# Side-chain requirements at the interface of a minibinder and a Panacea domain protein

The surface covered by the binder was largely helical: a hydrophobic patch rich in aromatic side chains, bordered by charged residues, several loops and the target's C-terminal tail. It belonged to a bacterial antitoxin SocA-like Panacea domain-containing protein, and the binder was a 79-residue design of three helices. Nothing was tested at the bench; all structures and all effects on binding were computed predictions.

Target sequence: MSKDYFFSNVEELIAYLYTKKETISPLKLQKGLYFLYAYYTAMFGFKDNDIQEMIEQTYDDLPAELFPAAFEAWYYGPVISQVHTKYRQGEDYYRNLAQNFKKGSYFKSESEKQVQAFIDKLFNTVLKSSDFGLVDRSHEDQAWKKTFAKGKASLIDTQSIIEEYETKFTR

Starting binder sequence: MSDKEIIEKVIKKVIKILKKLQDILREILKSSSNDEDKSRAKNAILVARWLFAYLYLWQFYKYDDEDEEERKKRYKEEQ

Computed backbone of the complex, before any changes:
Amino acid sequence: MSKDYFFSNVEELIAYLYTKKETISPLKLQKGLYFLYAYYTAMFGFKDNDIQEMIEQTYDDLPAELFPAAFEAWYYGPVISQVHTKYRQGEDYYRNLAQNFKKGSYFKSESEKQVQAFIDKLFNTVLKSSDFGLVDRSHEDQAWKKTFAKGKASLIDTQSIIEEYETKFTR
Amino acid sequence: MSDKEIIEKVIKKVIKILKKLQDILREILKSSSNDEDKSRAKNAILVARWLFAYLYLWQFYKYDDEDEEERKKRYKEEQ
């Protein structure tokens, strides 16, 4: 792979999301980022050792992770604290990023267009869900449960997220 | 039982069946000498992963209609 992450940082993904929706609640933004990250790893980043050497990967040109994630286990589910802080300063920061979104840098190949379709579908589902429904759903994940038990705002091990979601799709 | 509860039970059963199908497809990939059968099994596994994603999206709606006022109250009290 030529790079480790589909988006070089979380703000590139957020910029894309704001090209699709001008106003996003803070709970929907954070839970959307979490579920996009988690489901991306199972959909496109899987490294199933049982079949890895015997299968040509359809998504060989795609990175294993959607973006370099730093989720903390907060009371209301997984949160990227950098995003929380910036959001509190006003959504116009993200709306301005959306105006400058590097459309020519993303979604060129057929595999990347499938990632775009996945992002659009999952985030639209998040937008249509209740904020508390999303919080309750995020609390079902062991990655959050185990990390929150260690102390609020503890950093969630991204490998734990990846393994939990791969299991949902394989075992 | 509510419609949401019935749908959830059906989705869980379908996911279980798809996982068993996926196991059979993986065995074909490991053991078959036929390149066309391997290609078909690989494609079917990829389709199954998209189906898992769509079926798991249901999990975002299972809380939407339940106790909305109680959940809103709990959220405000916990802030």

Each variant carried a substitution in the binder and was compared with the current lead, the best design up to that point. A substitution was carried forward only if it improved on that lead.

## Helix 2 and the following loop

When p.Phe60Tyr was tried, modelled binding dropped. In helix 2, the phenylalanine had rested against target Phe35, Thr125, Leu134 and Arg137. The tyrosine kept only Arg137 of these and hydrogen-bonded to target Glu140, while the binder shifted its pose. The added hydroxyl probably suited this largely nonpolar site poorly, drawing the ring toward a polar partner.

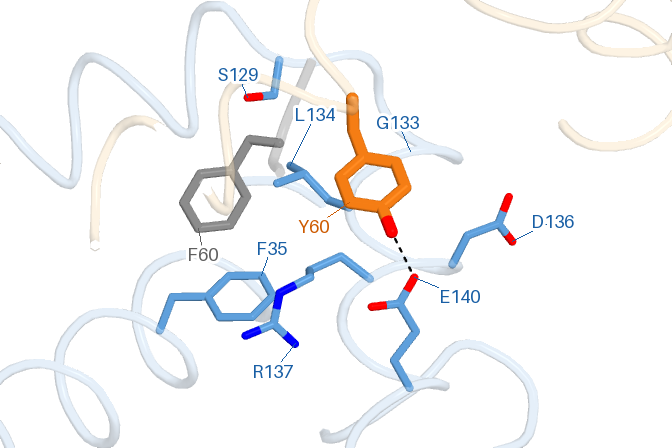
The p.Phe60Tyr site with target Phe35, Leu134, Arg137 and Glu140, showing the old side chain in gray, the new in orange and target residues in blue. The close-ups each come from a single predicted structure, whose polar contacts are dashed; only those that persist from model to model count as bonds in the text.

With p.Arg49Gln in the binder, the complex was predicted to be less stable. The arginine had reached from helix 2 to hydrogen-bond with the backbone of target Ala42 and lie against Phe46 and Phe169. Glutamine retained only the Phe169 contact, suggesting that it was too short to span this site.

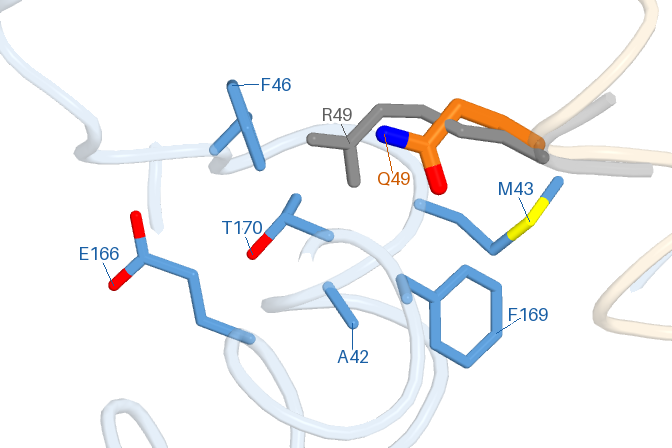
The p.Arg49Gln site with target Ala42, Phe46 and Phe169.

The complex bearing p.Asp64Asn was likely no different in predicted strength from that of the current lead. This loop residue lost its hydrogen bond to the backbone of target Ser130 and merely grazed that region. The backbone of binder Tyr63 gained a bond to the same serine, which may have compensated.

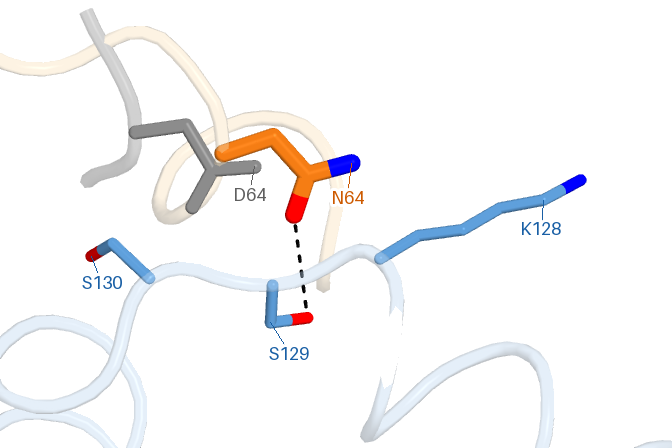
Close-up of p.Asp64Asn beside target Lys128, Ser129 and Ser130.

## The flanking contacts of helices 1 and 3

On introducing p.Glu78Phe, computed binding held steady. The helix 3 glutamate had hydrogen-bonded to target Tyr75, whereas the phenylalanine lay among target Pro26, Leu27, Tyr76 and His84. Losses along the same helix, including the salt bridge from binder Arg71 to target Asp136, may have cancelled the benefit of this new packing.

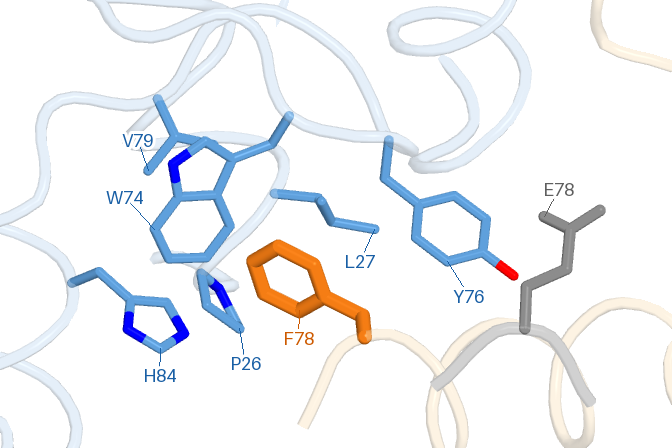
The p.Glu78Phe site with target Pro26, Leu27, Tyr76 and His84, the old binder superimposed on the new pose.

A binder acquiring p.Arg26Glu was expected to form a less stable complex. In helix 1, the arginine had made a salt bridge with target Asp48 and leaned on Ile51. Glutamate preserved only the Ile51 contact, so the likely cost was the lost ion pair, perhaps compounded by placing a negative charge near the aspartate.

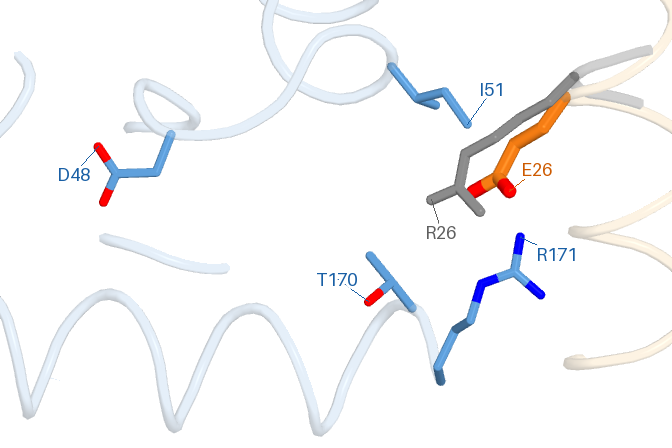
Close-up of p.Arg26Glu with target Asp48, Ile51 and Arg171.

The complex carrying p.Arg71Ile was predicted to be looser than with the current lead. Both side chains touched target Phe132 from helix 3, but only arginine formed a salt bridge with Asp136. Hydrophobic contact alone apparently could not replace a residue that offered both an aliphatic stem and a charged tip.

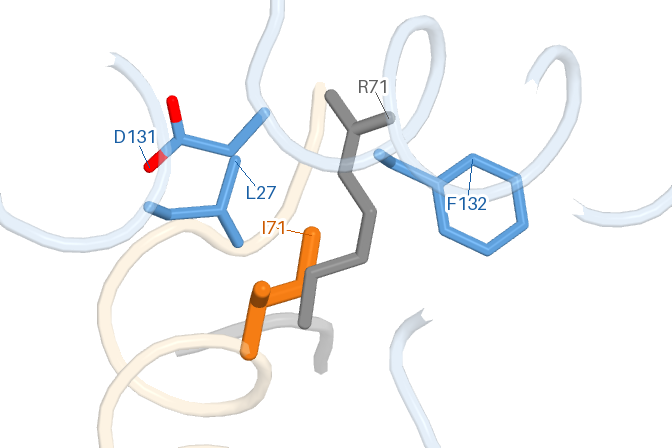
The p.Arg71Ile site with target Leu27, Asp131 and Phe132, the old binder overlaid on the new pose.

Trying p.Lys19Gln lowered binding in the model. The helix 1 lysine had hydrogen-bonded to the backbone of target Lys168 and lain alongside Arg171, the terminal residue. Glutamine stayed beside Arg171 and bonded to its backbone instead. A neutral amide may have held this end of the target less well than lysine did.

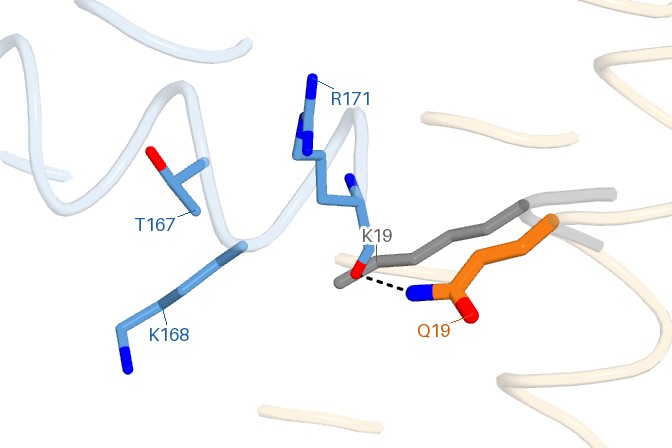
Close-up of p.Lys19Gln with target Thr167, Lys168 and Arg171.

Given p.Arg26Ser, the complex was computed to be less stable. The short serine could not reproduce the salt bridge to target Asp48 and scarcely reached Ile51. Because serine is neutral, the result suggested that losing arginine was costly even without charge repulsion.

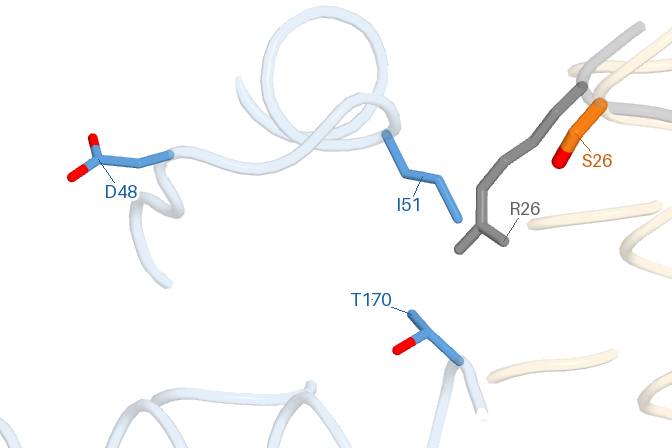
The p.Arg26Ser site with target Asp48, Ile51 and Thr170.

The complex bearing p.Arg26His was likely looser than that of the current lead, according to the model. Histidine maintained contact with target Ile51, and some packing was gained elsewhere, yet the bridge to Asp48 was again absent. That loss, common to glutamate, serine and histidine, was the simplest explanation.

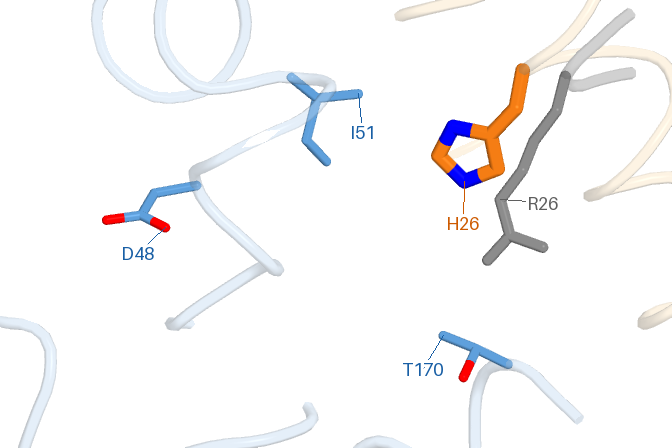
Close-up of p.Arg26His beside target Asp48, Ile51 and Thr170.

When p.Lys19Arg was tried, predicted binding fell. Arginine preserved the positive charge and the bond to the backbone of target Lys168, adding a bond to the Arg171 backbone and contact with Thr170. Elsewhere, binder Trp50 lost touch with target Phe44. The local contacts did not explain the decline, but charge alone appeared insufficient at this position.

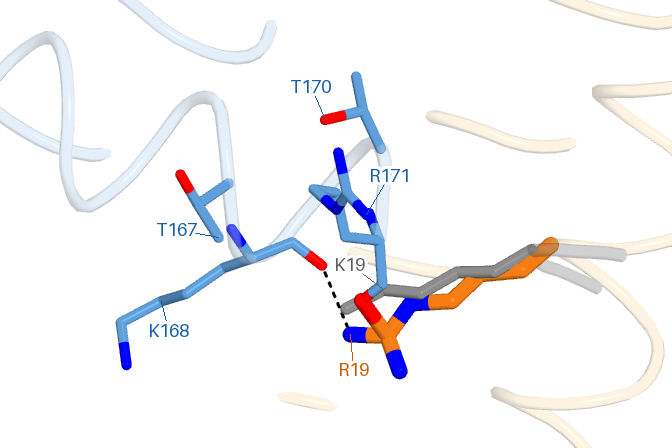
The p.Lys19Arg site with target Lys168, Thr170 and Arg171.

## The central hydrophobic patch and its borders

With p.Ala53Phe in the binder, the complex was predicted to be more stable. From the middle of helix 2, alanine had reached only target Met43 and Phe169. The phenyl ring kept these and extended to Tyr39, Phe118, Lys121 and Leu122, probably filling a hydrophobic recess that a methyl group had left vacant. This variant became the current lead.

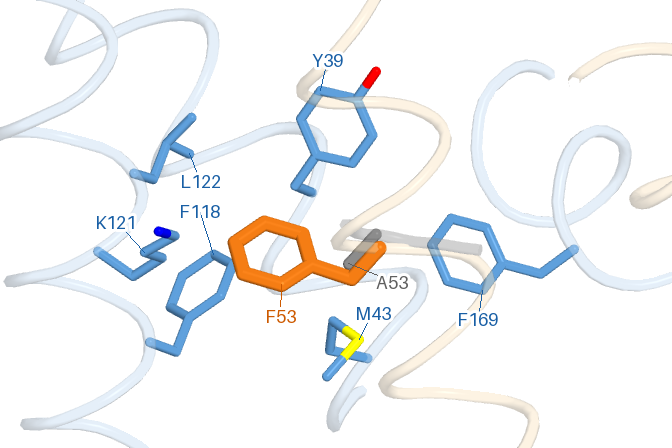
Close-up of p.Ala53Phe among target Tyr39, Met43, Phe118, Lys121, Leu122 and Phe169.

The complex carrying p.Tyr54Asp was expected to be about as tight as with the current lead. The helix 2 tyrosine had lain against target Lys121, and aspartate formed a salt bridge with it instead, while binder Lys62 lost its bridge to target Glu140. The exchanges appeared to balance, and tyrosine was retained.

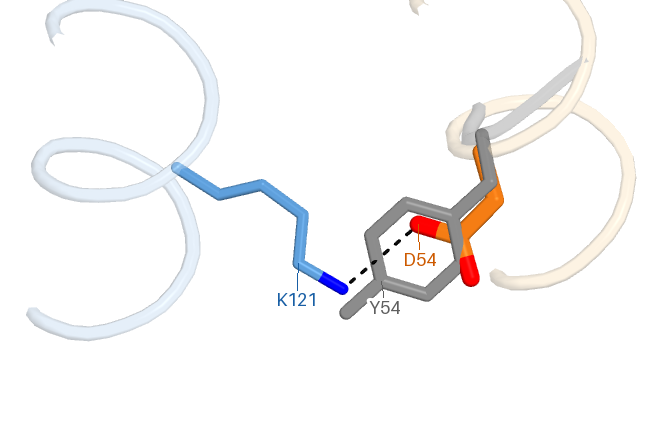
The p.Tyr54Asp site with target Lys121.

On trying p.Gln22Asn, modelled binding stayed level. Shorter by a methylene group, the helix 1 side chain lost its hydrogen bond to the backbone of target Phe169 and only brushed Phe169 and Thr170. That bond seemed to contribute little, perhaps because water could satisfy the same groups.

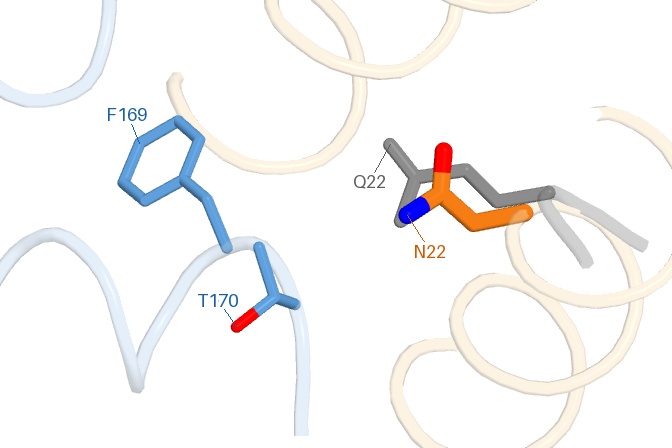
Close-up of p.Gln22Asn beside target Phe169 and Thr170.

A binder acquiring p.Phe52Leu was computed to form a more stable complex. Leucine, like phenylalanine, met target Phe169 from helix 2, so its own contacts did not explain the gain. Around it, binder Lys19 gained contact with target Phe169, binder Ile45 met target Met54, and the hydrogen bond from binder Arg49 moved from the backbone of target Met43 back to Ala42. The smaller side chain may have let its neighbours settle more favorably. This variant, which also carried p.Ala53Phe, became the current lead.

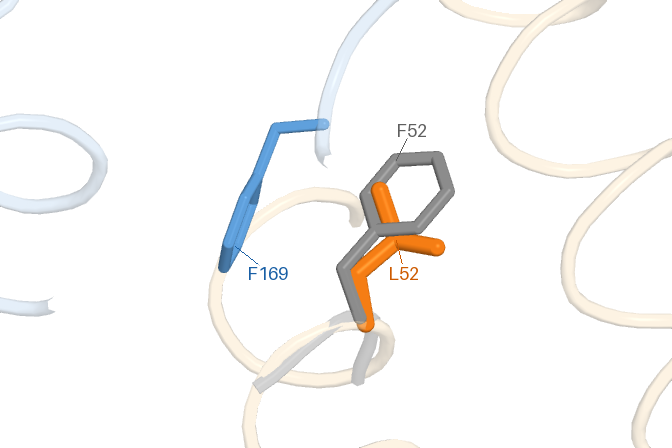
The p.Phe52Leu site with target Phe169.

## The polar rim

The complex bearing p.Lys19Glu was predicted to be looser than with the current lead. In that lead, lysine bonded to the backbones of target Lys168 and Arg171 and ran alongside Phe169, Thr170 and Arg171. Glutamate kept only a contact with Arg171. A carboxylate cannot donate hydrogen bonds to backbone carbonyls, although the glutamine and arginine results implied that lysine's particular shape and charge mattered as well.

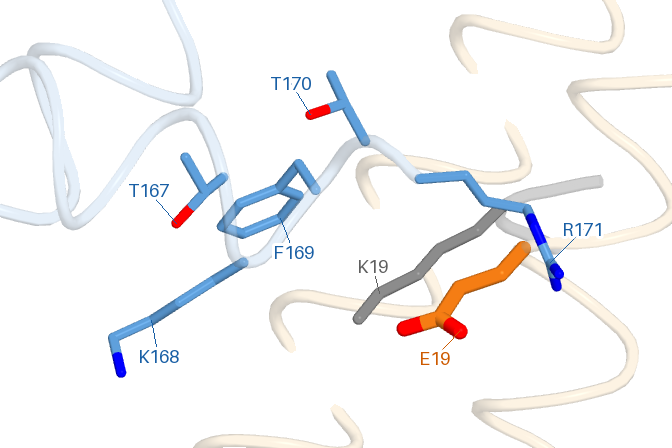
Close-up of p.Lys19Glu with target Lys168, Phe169, Thr170 and Arg171.

Given p.Lys38Arg, the complex was expected to be about as stable as before. The helix 2 lysine had no persistent partner, and arginine made only glancing contact with target Met54, which binder Lys42 and Ile45 ceased to touch. The position was probably too peripheral to matter much.

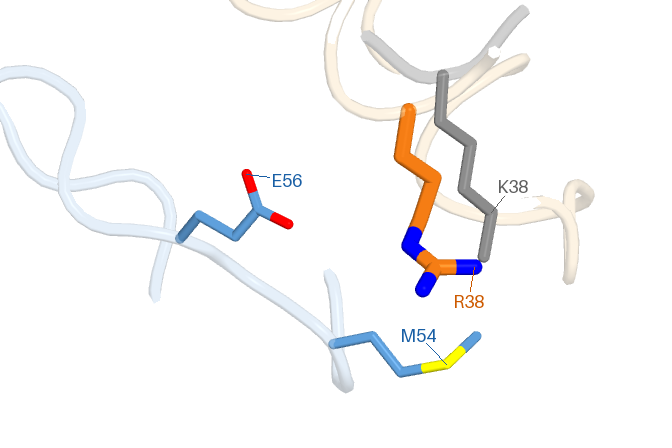
The p.Lys38Arg site with target Met54 and Glu56.

When p.Leu57Glu was tried, computed binding held steady. The helix 2 leucine had nestled against target Lys121, Leu122 and Thr125. Glutamate gave up Leu122 but formed a salt bridge with Lys121 and a hydrogen bond with Thr125, which plausibly repaid the lost hydrophobic contact. Leucine was retained.

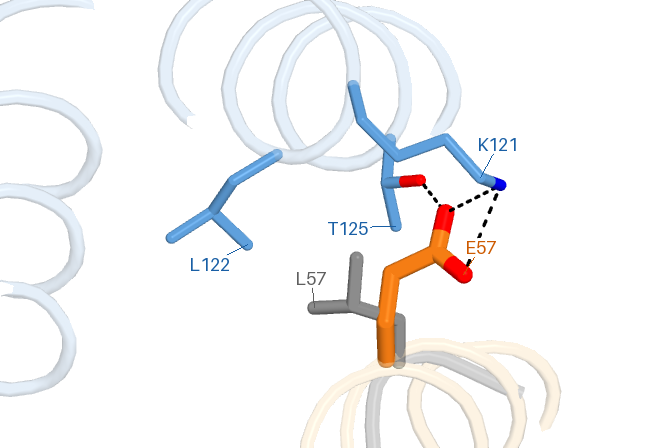
Close-up of p.Leu57Glu with target Lys121, Leu122 and Thr125.

## The interface as a whole

The best design overall was p.Phe52Leu/p.Ala53Phe. It was predicted to bind far better than the starting design, and its interface was modelled with confidence.

Final binder sequence: MSDKEIIEKVIKKVIKILKKLQDILREILKSSSNDEDKSRAKNAILVARWLLFYLYLWQFYKYDDEDEEERKKRYKEEQ

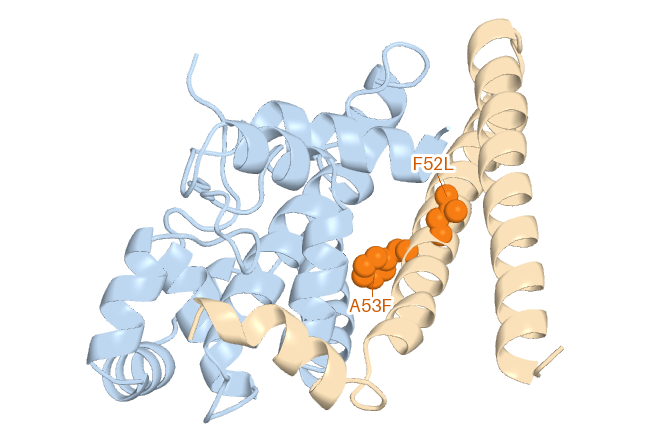
The whole final complex, with the target in pale blue, the binder in pale orange and the side chains of p.Phe52Leu/p.Ala53Phe as orange spheres.

The predictions favored a nonpolar core on binder helix 2. Position 53 was best served by a large aromatic ring reaching target Tyr39, Phe118 and Leu122, position 52 by leucine rather than phenylalanine beside target Phe169, and position 60 by a ring without a hydroxyl against target Phe35 and Leu134. Fit appeared to matter more than bulk, since adjacent positions benefited from opposite changes in size.

Around that core, the predictions favored long, basic binder side chains: Arg26 paired with target Asp48, Arg71 with target Asp136, Arg49 with the backbone of target Ala42, and lysine specifically at position 19 against the target's tail. Every replacement tried at these positions weakened predicted binding, making them the changes to avoid, together with tyrosine at position 60. Binder positions 22, 38, 54, 57, 64 and 78 tolerated the substitution tried at each, but even new salt bridges or added aromatic packing among them brought no predicted advantage.